Substitutions at a nanobody interface with a DUF3813 protein

The target is a DUF3813 domain-containing protein from Bacillaceae.

Target sequence: MPYHKDKQQAYQAAEQGYHHAIEVSKQLNASNSEYGVYYSHFMTENEKARQQIENALETASEHQHSQLKNYLNELEQLQNQFPKP

Starting nanobody, numbered sequentially along the chain: QVQLVETGGGLVQPGGSLRLSCTASGFTFSSFQMRWVRQAPGKGLEWLSGITSSGSITTYADSVKGRFTISRDNAKNTLYLQMNSLQPDDTAVYFCAAIRVGNGGYSLGSGGMEYWGQGTQVTVSS

Modelled complex:
Amino acid sequence: MPYHKDKQQAYQAAEQGYHHAIEVSKQLNASNSEYGVYYSHFMTENEKARQQIENALETASEHQHSQLKNYLNELEQLQNQFPKP
Amino acid sequence: QVQLVETGGGLVQPGGSLRLSCTASGFTFSSFQMRWVRQAPGKGLEWLSGITSSGSITTYADSVKGRFTISRDNAKNTLYLQMNSLQPDDTAVYFCAAIRVGNGGYSLGSGGMEYWGQGTQVTVSS
């Protein structure tokens, strides 16, 4: 790590993963004949984001901890917006 | 007693706009994620849009993306759908629905954790 602590990089990765999962979810359309493919991709990216957030929680400050838990709750809700194929 | 009441439907010309409201009572509105769903005459239900309990994340079906905007005001227990550039194909009964956050799993028909309004008619016709 040249100039950043491991916890700073972990927090940044968690934020990037959170926003990426949201961007991927914008491709989901339950009326699309290929919905199952897009759903599977979204679920993969959502799980990656969750793992990045869990990793960041291991080194998070008390303030960061609250935000990271909010990200987890929001990703769970996002997942629940879409029906299983 | 749980209640979701949609208002704001009506007759509008093609290209027009409408704003639907869904007022909740009988449950903790801010603990539920919300959806808009519609049913055109003789057709099945079509999911249109969803919003997380805090309002921070919104989702849209491709058929309405860019034309419809979902929002909520948790202080007023109200969900909104701003509908712009309406077309005849948007003619339907529009429903709001509530889904409990953190119930450990979402699936269609999960035992009574989903509430629905009675719907409001939107008709787009010249």

All structures and binding effects here are computed predictions, which only experiments could confirm.

The first design combines S56G in the binder's CDR2 with Y106I in CDR3. S56 hydrogen-bonds to target E74, and Y106 rests against target N80. In silico the pair performs about as well as the starting nanobody, which remains the current lead. G56 reaches E74 through its backbone, I106 only grazes target N80 and P83, and binder T52 and T59 gain hydrogen bonds to target E74 and Q81, respectively. The backbone may stand in for the lost hydroxyl.

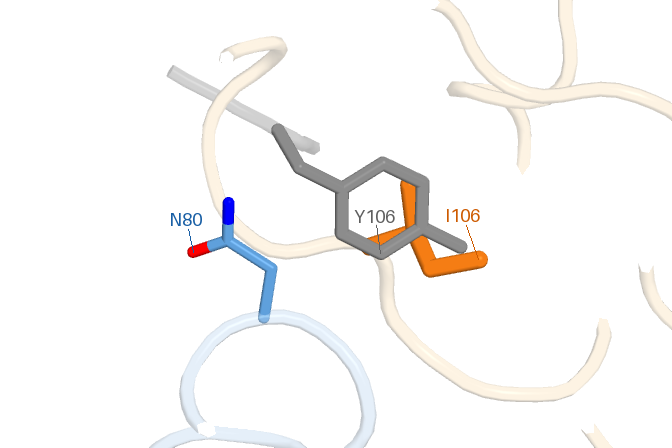
Y106I near target N80, with the old binder laid onto the new pose, the old side chain in gray, the new one in orange and the target in blue. Throughout, dashed lines are the polar contacts of just the one model drawn; a bond that most other predictions lack is treated as absent in the text.

The next design makes Y106I alone, removing the ring that lies against target N80. The modelled interface holds level. Isoleucine finds no stable partner, which suggests that the tyrosine's contact contributes little in this background.

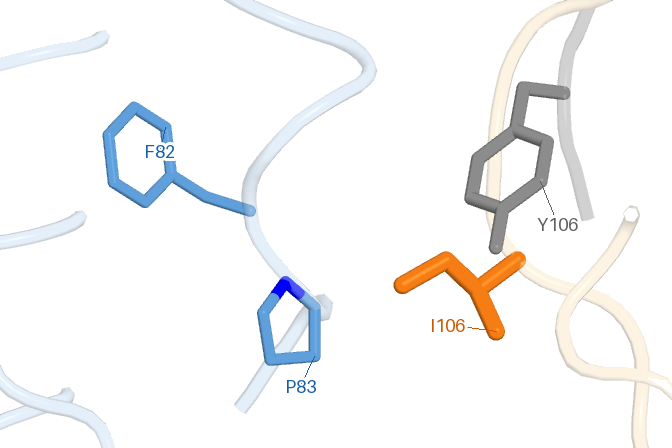
Y106I with target F82 and P83, the old binder laid onto the new pose.

Y106F keeps the ring beside target N80 and removes only its hydroxyl. This design roughly matches the current lead. Phenylalanine brushes the target from N80 to K84, so an aromatic ring seems to offer no clear advantage over isoleucine. Y106 stays.

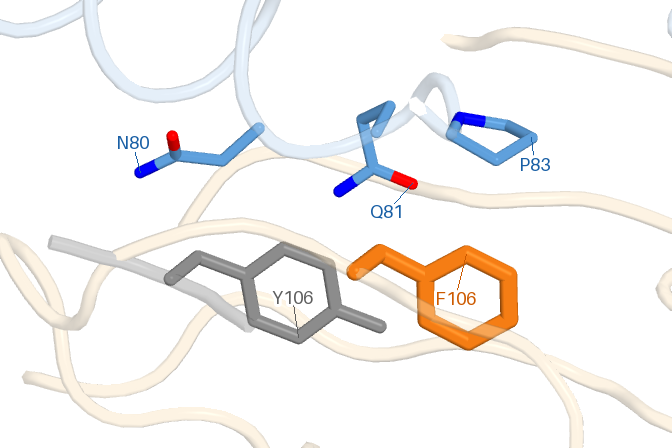
Y106F with target N80, Q81 and P83, the old binder laid onto the new pose.

I99Q and G109A change two CDR3 residues that have no lasting contact with the target. The design outperforms the current lead in silico, and both substitutions are carried forward. Q99 lightly touches target N80, A109 still has no stable partner, and binder T59 gains a hydrogen bond to target Q81. An effect on loop shape is possible, but the contacts do not clearly explain the gain, and neither substitution can be credited alone.

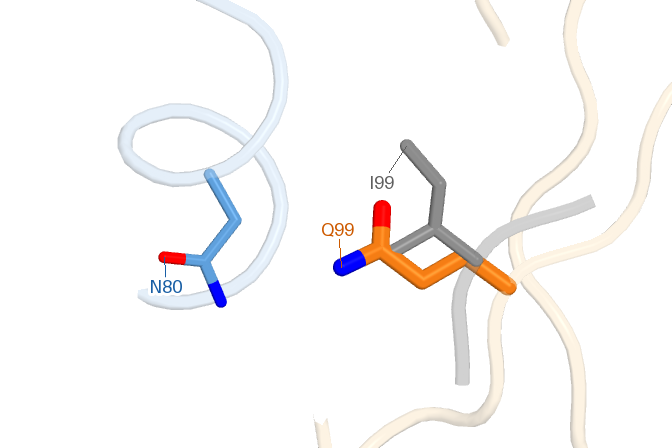
I99Q with target N80.

I57R places arginine in CDR2, where isoleucine nestles against target I22, E74 and L78. The modelled interface deteriorates sharply. No reliable binding pose emerges, so there are no new contacts to read. Target I22 and L78 offer a hydrophobic surface that probably suits a long, charged side chain poorly, even with an acidic residue nearby.

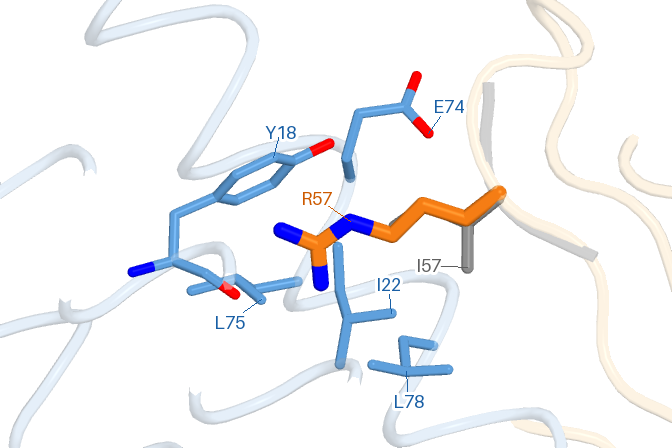
I57R laid onto the earlier pose, with target Y18, I22, E74, L75 and L78.

Another design pairs I57D with T59D. Binder I57 meets target I22, E74 and L78, while T59 hydrogen-bonds to target Q81 and leans on F82. The design underperforms by a wide margin in silico and cannot be placed on the target with confidence. Burying carboxylates against hydrophobic residues is costly because they must shed water, which is a plausible cause here. The share of each substitution is unknown.

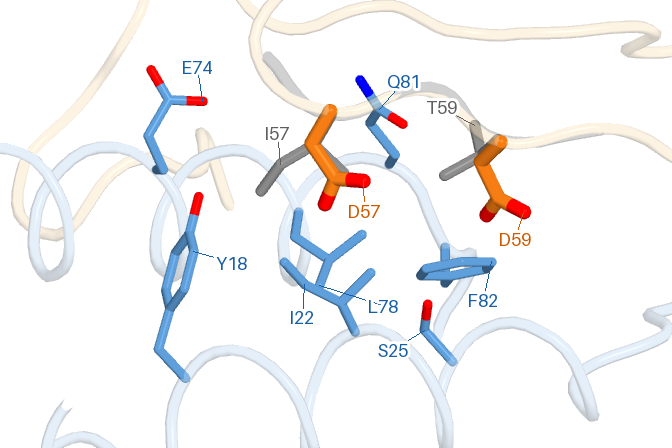
I57D and T59D laid onto the earlier pose, with target residues including I22, E74, L78, Q81 and F82.

S54D replaces a CDR2 serine that hydrogen-bonds to target E74. The result is a large deterioration of the modelled interface, with no dependable pose. Serine can donate a hydrogen bond to glutamate, whereas ionized aspartate cannot and carries the same negative charge. Repulsion is the likely explanation.

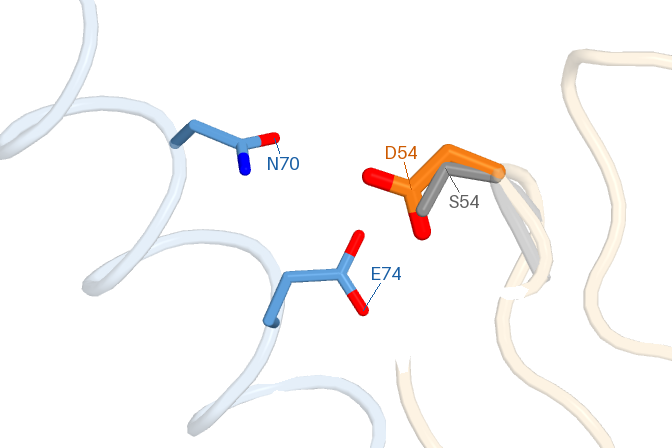
S54D laid onto the earlier pose, with target N70 and E74.

T52I changes a CDR2 threonine that sits against target Q77. The modelled interface improves, and I52 joins Q99 and A109 in the current lead. Isoleucine keeps the Q77 contact and also reaches target E74. Glutamate and glutamine have polar tips on nonpolar stems, and the larger hydrophobic side chain probably covers those stems better.

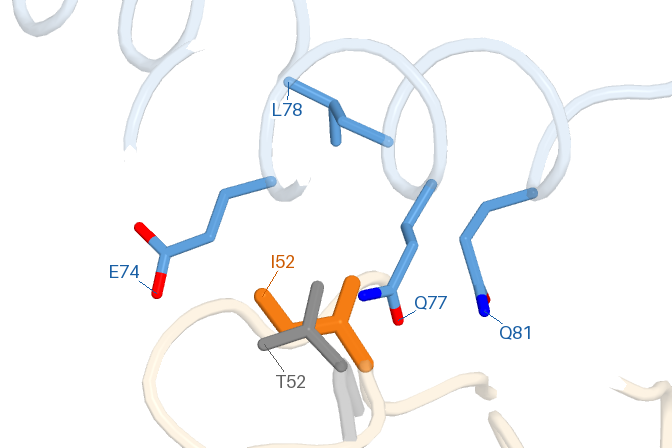
T52I with target E74, Q77, L78 and Q81.

Y106I is now made in this new background, where the tyrosine lies along target Q81, F82 and P83. Performance in silico is essentially unchanged, and Y106 is kept. Isoleucine holds no persistent target contact, so the ring's packing appears dispensable. A contact seen in a model need not contribute much to predicted binding.

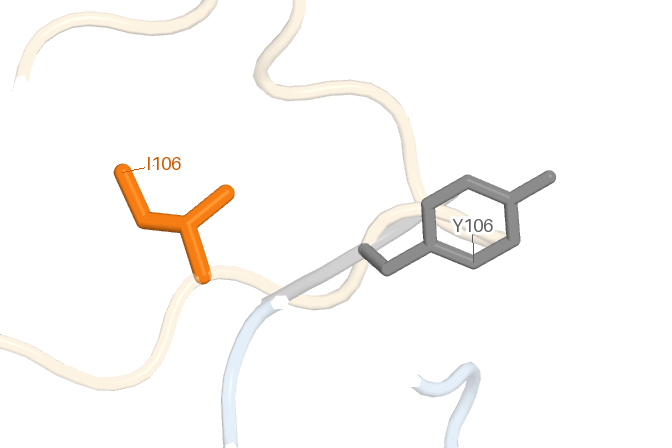
Y106I, the old binder laid onto the new pose, with no target residue close enough to be drawn.

G50N adds a side chain to a CDR2 glycine that just grazes target Q81. The design falls far below the current lead in silico, and its pose is uncertain. The likely problem is space, since glycine may leave room for Q81 that asparagine would fill.

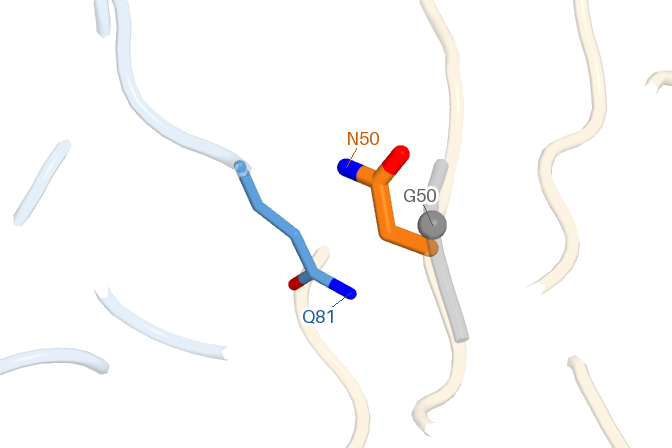
G50N with target Q81.

R35G removes a CDR1 arginine that hydrogen-bonds to the backbone of target N80 and presses against Q81. The modelled interface deteriorates. Glycine makes no lasting contact, and binder Y106 also loses its packing with target Q81, F82 and P83. Because Y106 could be replaced at little cost, the arginine's own hold on the end of the target helix is probably the more important loss.

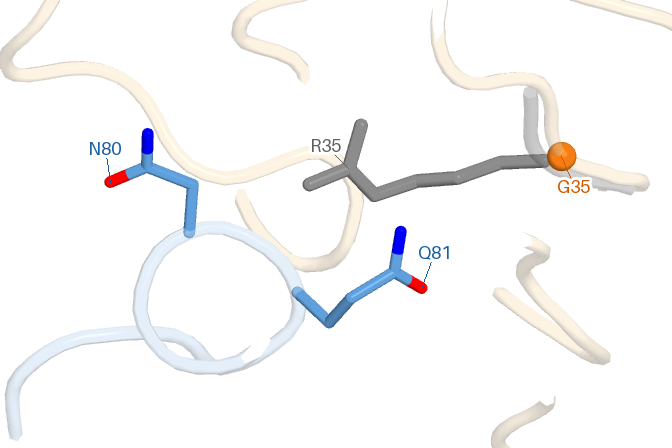
R35G with target N80 and Q81.

Q33S in CDR1 comes together with the reversion I52T. Binder Q33 lies against target Q77 and hydrogen-bonds to Q81, while I52 covers target E74 and Q77. In silico, the pair underperforms badly. S33 only skims Q77 and Q81, and T52 retains Q77 but loses E74. The reversion gives up an earlier gain and serine is probably too short to replace glutamine, though this comparison does not separate the two costs.

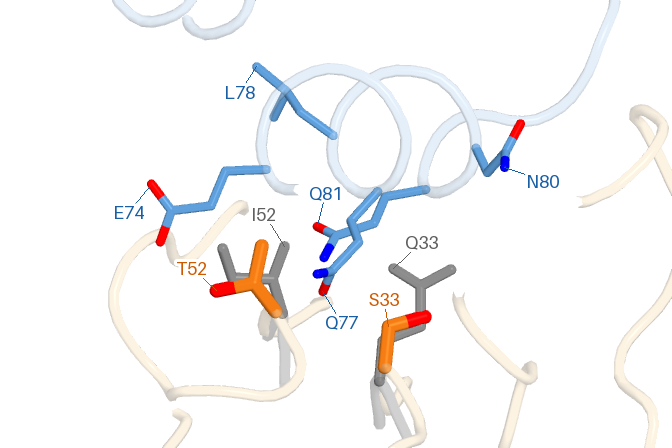
Q33S and I52T with target E74, Q77, L78, N80 and Q81.

T59N alters the CDR2 threonine that hydrogen-bonds to target Q81 and rests against Q81 and F82. This design outperforms the current lead in silico and takes its place. Asparagine keeps the Q81 bond and the F82 contact, and adds a hydrogen bond and packing with target S25. Its amide seems to bridge two target helices. Elsewhere, binder framework residue W47 gains a bond to the Q81 backbone and contact with target P83, while binder Q33 trades its Q81 bond for one to the backbone of target Q77.

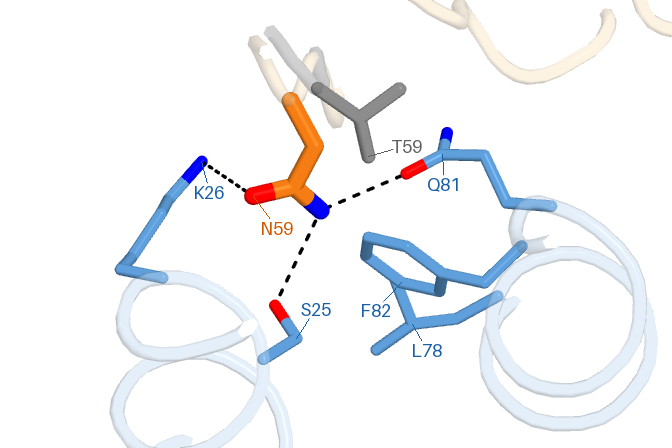
T59N with target S25, K26, L78, Q81 and F82.

G50S puts serine in place of the glycine that lightly touches target Q81. The modelled interface deteriorates severely. S50 hydrogen-bonds to Q81 and sits against it, and binder Q33, R35 and S54 also gain contacts. However, binder W47 loses its bond to the Q81 backbone and its packing with target F82 and P83. Together with G50N, this suggests that even a small side chain disturbs the fit around Q81, and that extra hydrogen bonds do not make up for it.

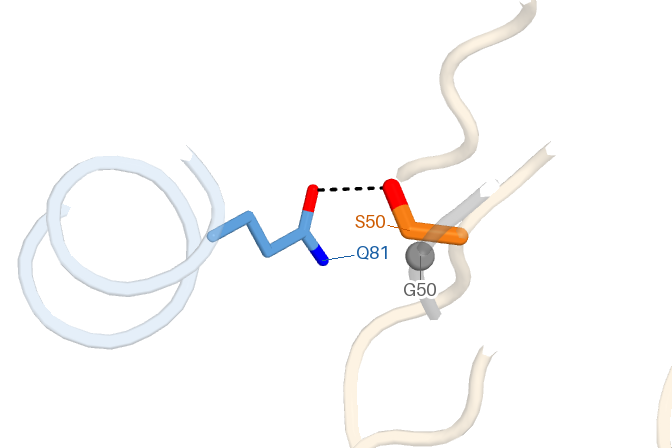
G50S with target Q81.

V101T swaps a methyl group for a hydroxyl on a CDR3 valine that leans on target Q77. The design underperforms in silico. Threonine still meets Q77, while binder N59 loses its packing with target S25. Since the two side chains are so alike in shape, the added polarity is a likely cause.

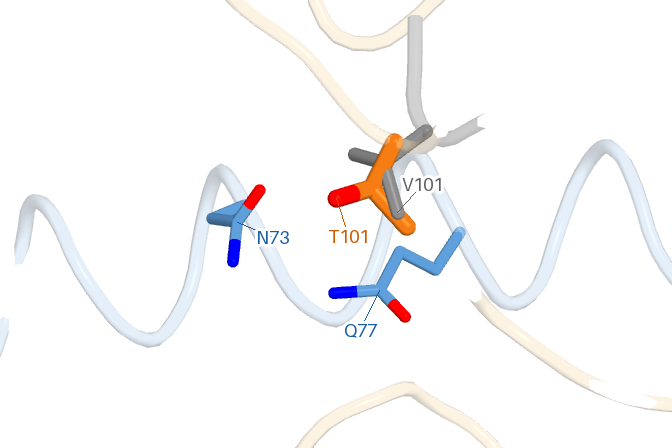
V101T with target N73 and Q77.

G102S changes the neighbouring CDR3 glycine, which has only a glancing contact with target E76. Against the current lead, the modelled interface deteriorates. Serine brushes target N73 and E76, and binder N103 loses its backbone hydrogen bond to target N80. Binder N59 gains a bond to the backbone of target S25 but loses its S25 packing and its Q81 bond. Glycine may permit a loop shape that serine disfavors.

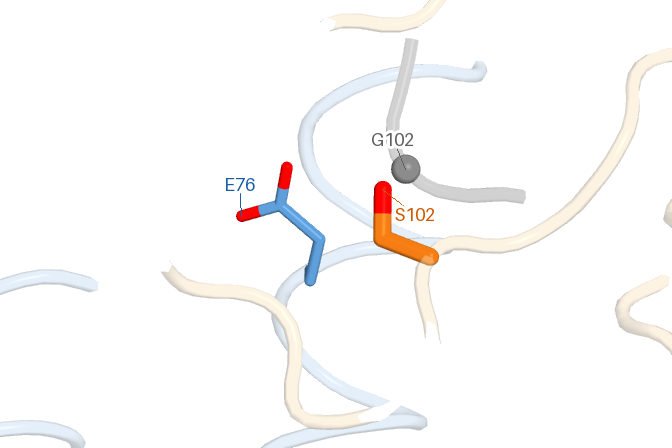
G102S with target E76.

V101N introduces an amide where valine rests against target Q77. This design underperforms the current lead in silico. The Q77 contact persists and binder R35 gains packing with target Q81, but binder N59 again exchanges its S25 packing and Q81 bond for a bond to the target S25 backbone. Both polar replacements lose ground at position 101, which points to a preference for a nonpolar side chain.

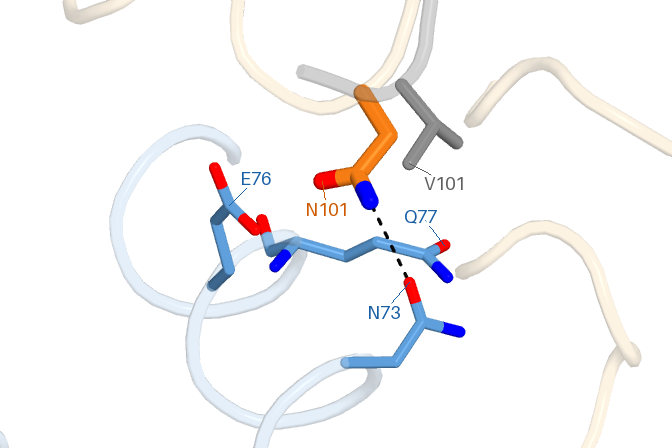
V101N with target N73, E76 and Q77.

The best design overall carries T52I, T59N, I99Q and G109A. It far outperforms the starting nanobody in silico, although its interface is predicted with only moderate confidence.

Its sequence: QVQLVETGGGLVQPGGSLRLSCTASGFTFSSFQMRWVRQAPGKGLEWLSGIISSGSITNYADSVKGRFTISRDNAKNTLYLQMNSLQPDDTAVYFCAAQRVGNGGYSLASGGMEYWGQGTQVTVSS

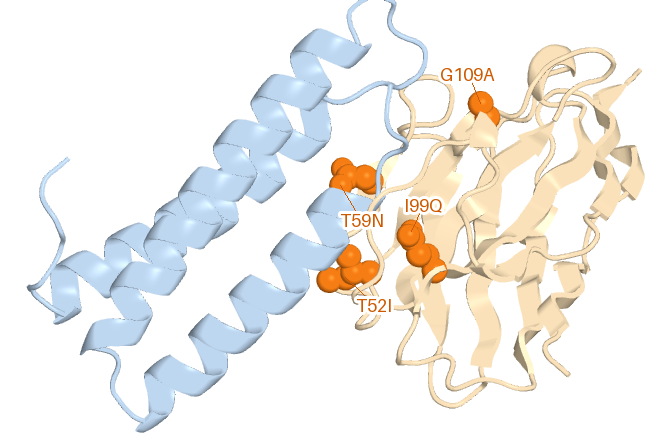
The whole final complex, with the target in pale blue, the binder in pale orange and the side chains that differ from the start as orange spheres.

The predictions favor a binder that grips the target's helical face at E74, Q77, N80 and Q81, continues onto F82 and P83, and reaches across to I22 and S25. They favor nonpolar side chains at three binder positions: I52 against target E74 and Q77, I57 against target I22, and V101 against target Q77. Around these they favor well-placed hydrogen-bonding groups, with N59 bridging target S25 and Q81, R35 holding the target N80 backbone, and probably Q33 beside target Q77. Binder position 50 does best as glycine, with W47 close against target Q81 to P83. Binder Q99 and A109 are supported only as a pair, and position 106 tolerates the replacements tried, although none was tested alongside N59.

The predictions disfavor charge at binder position 57, an acid at 54 facing target E74, polar replacements at 101, removal of the arginine at 35, and added side chains at G50 or G102.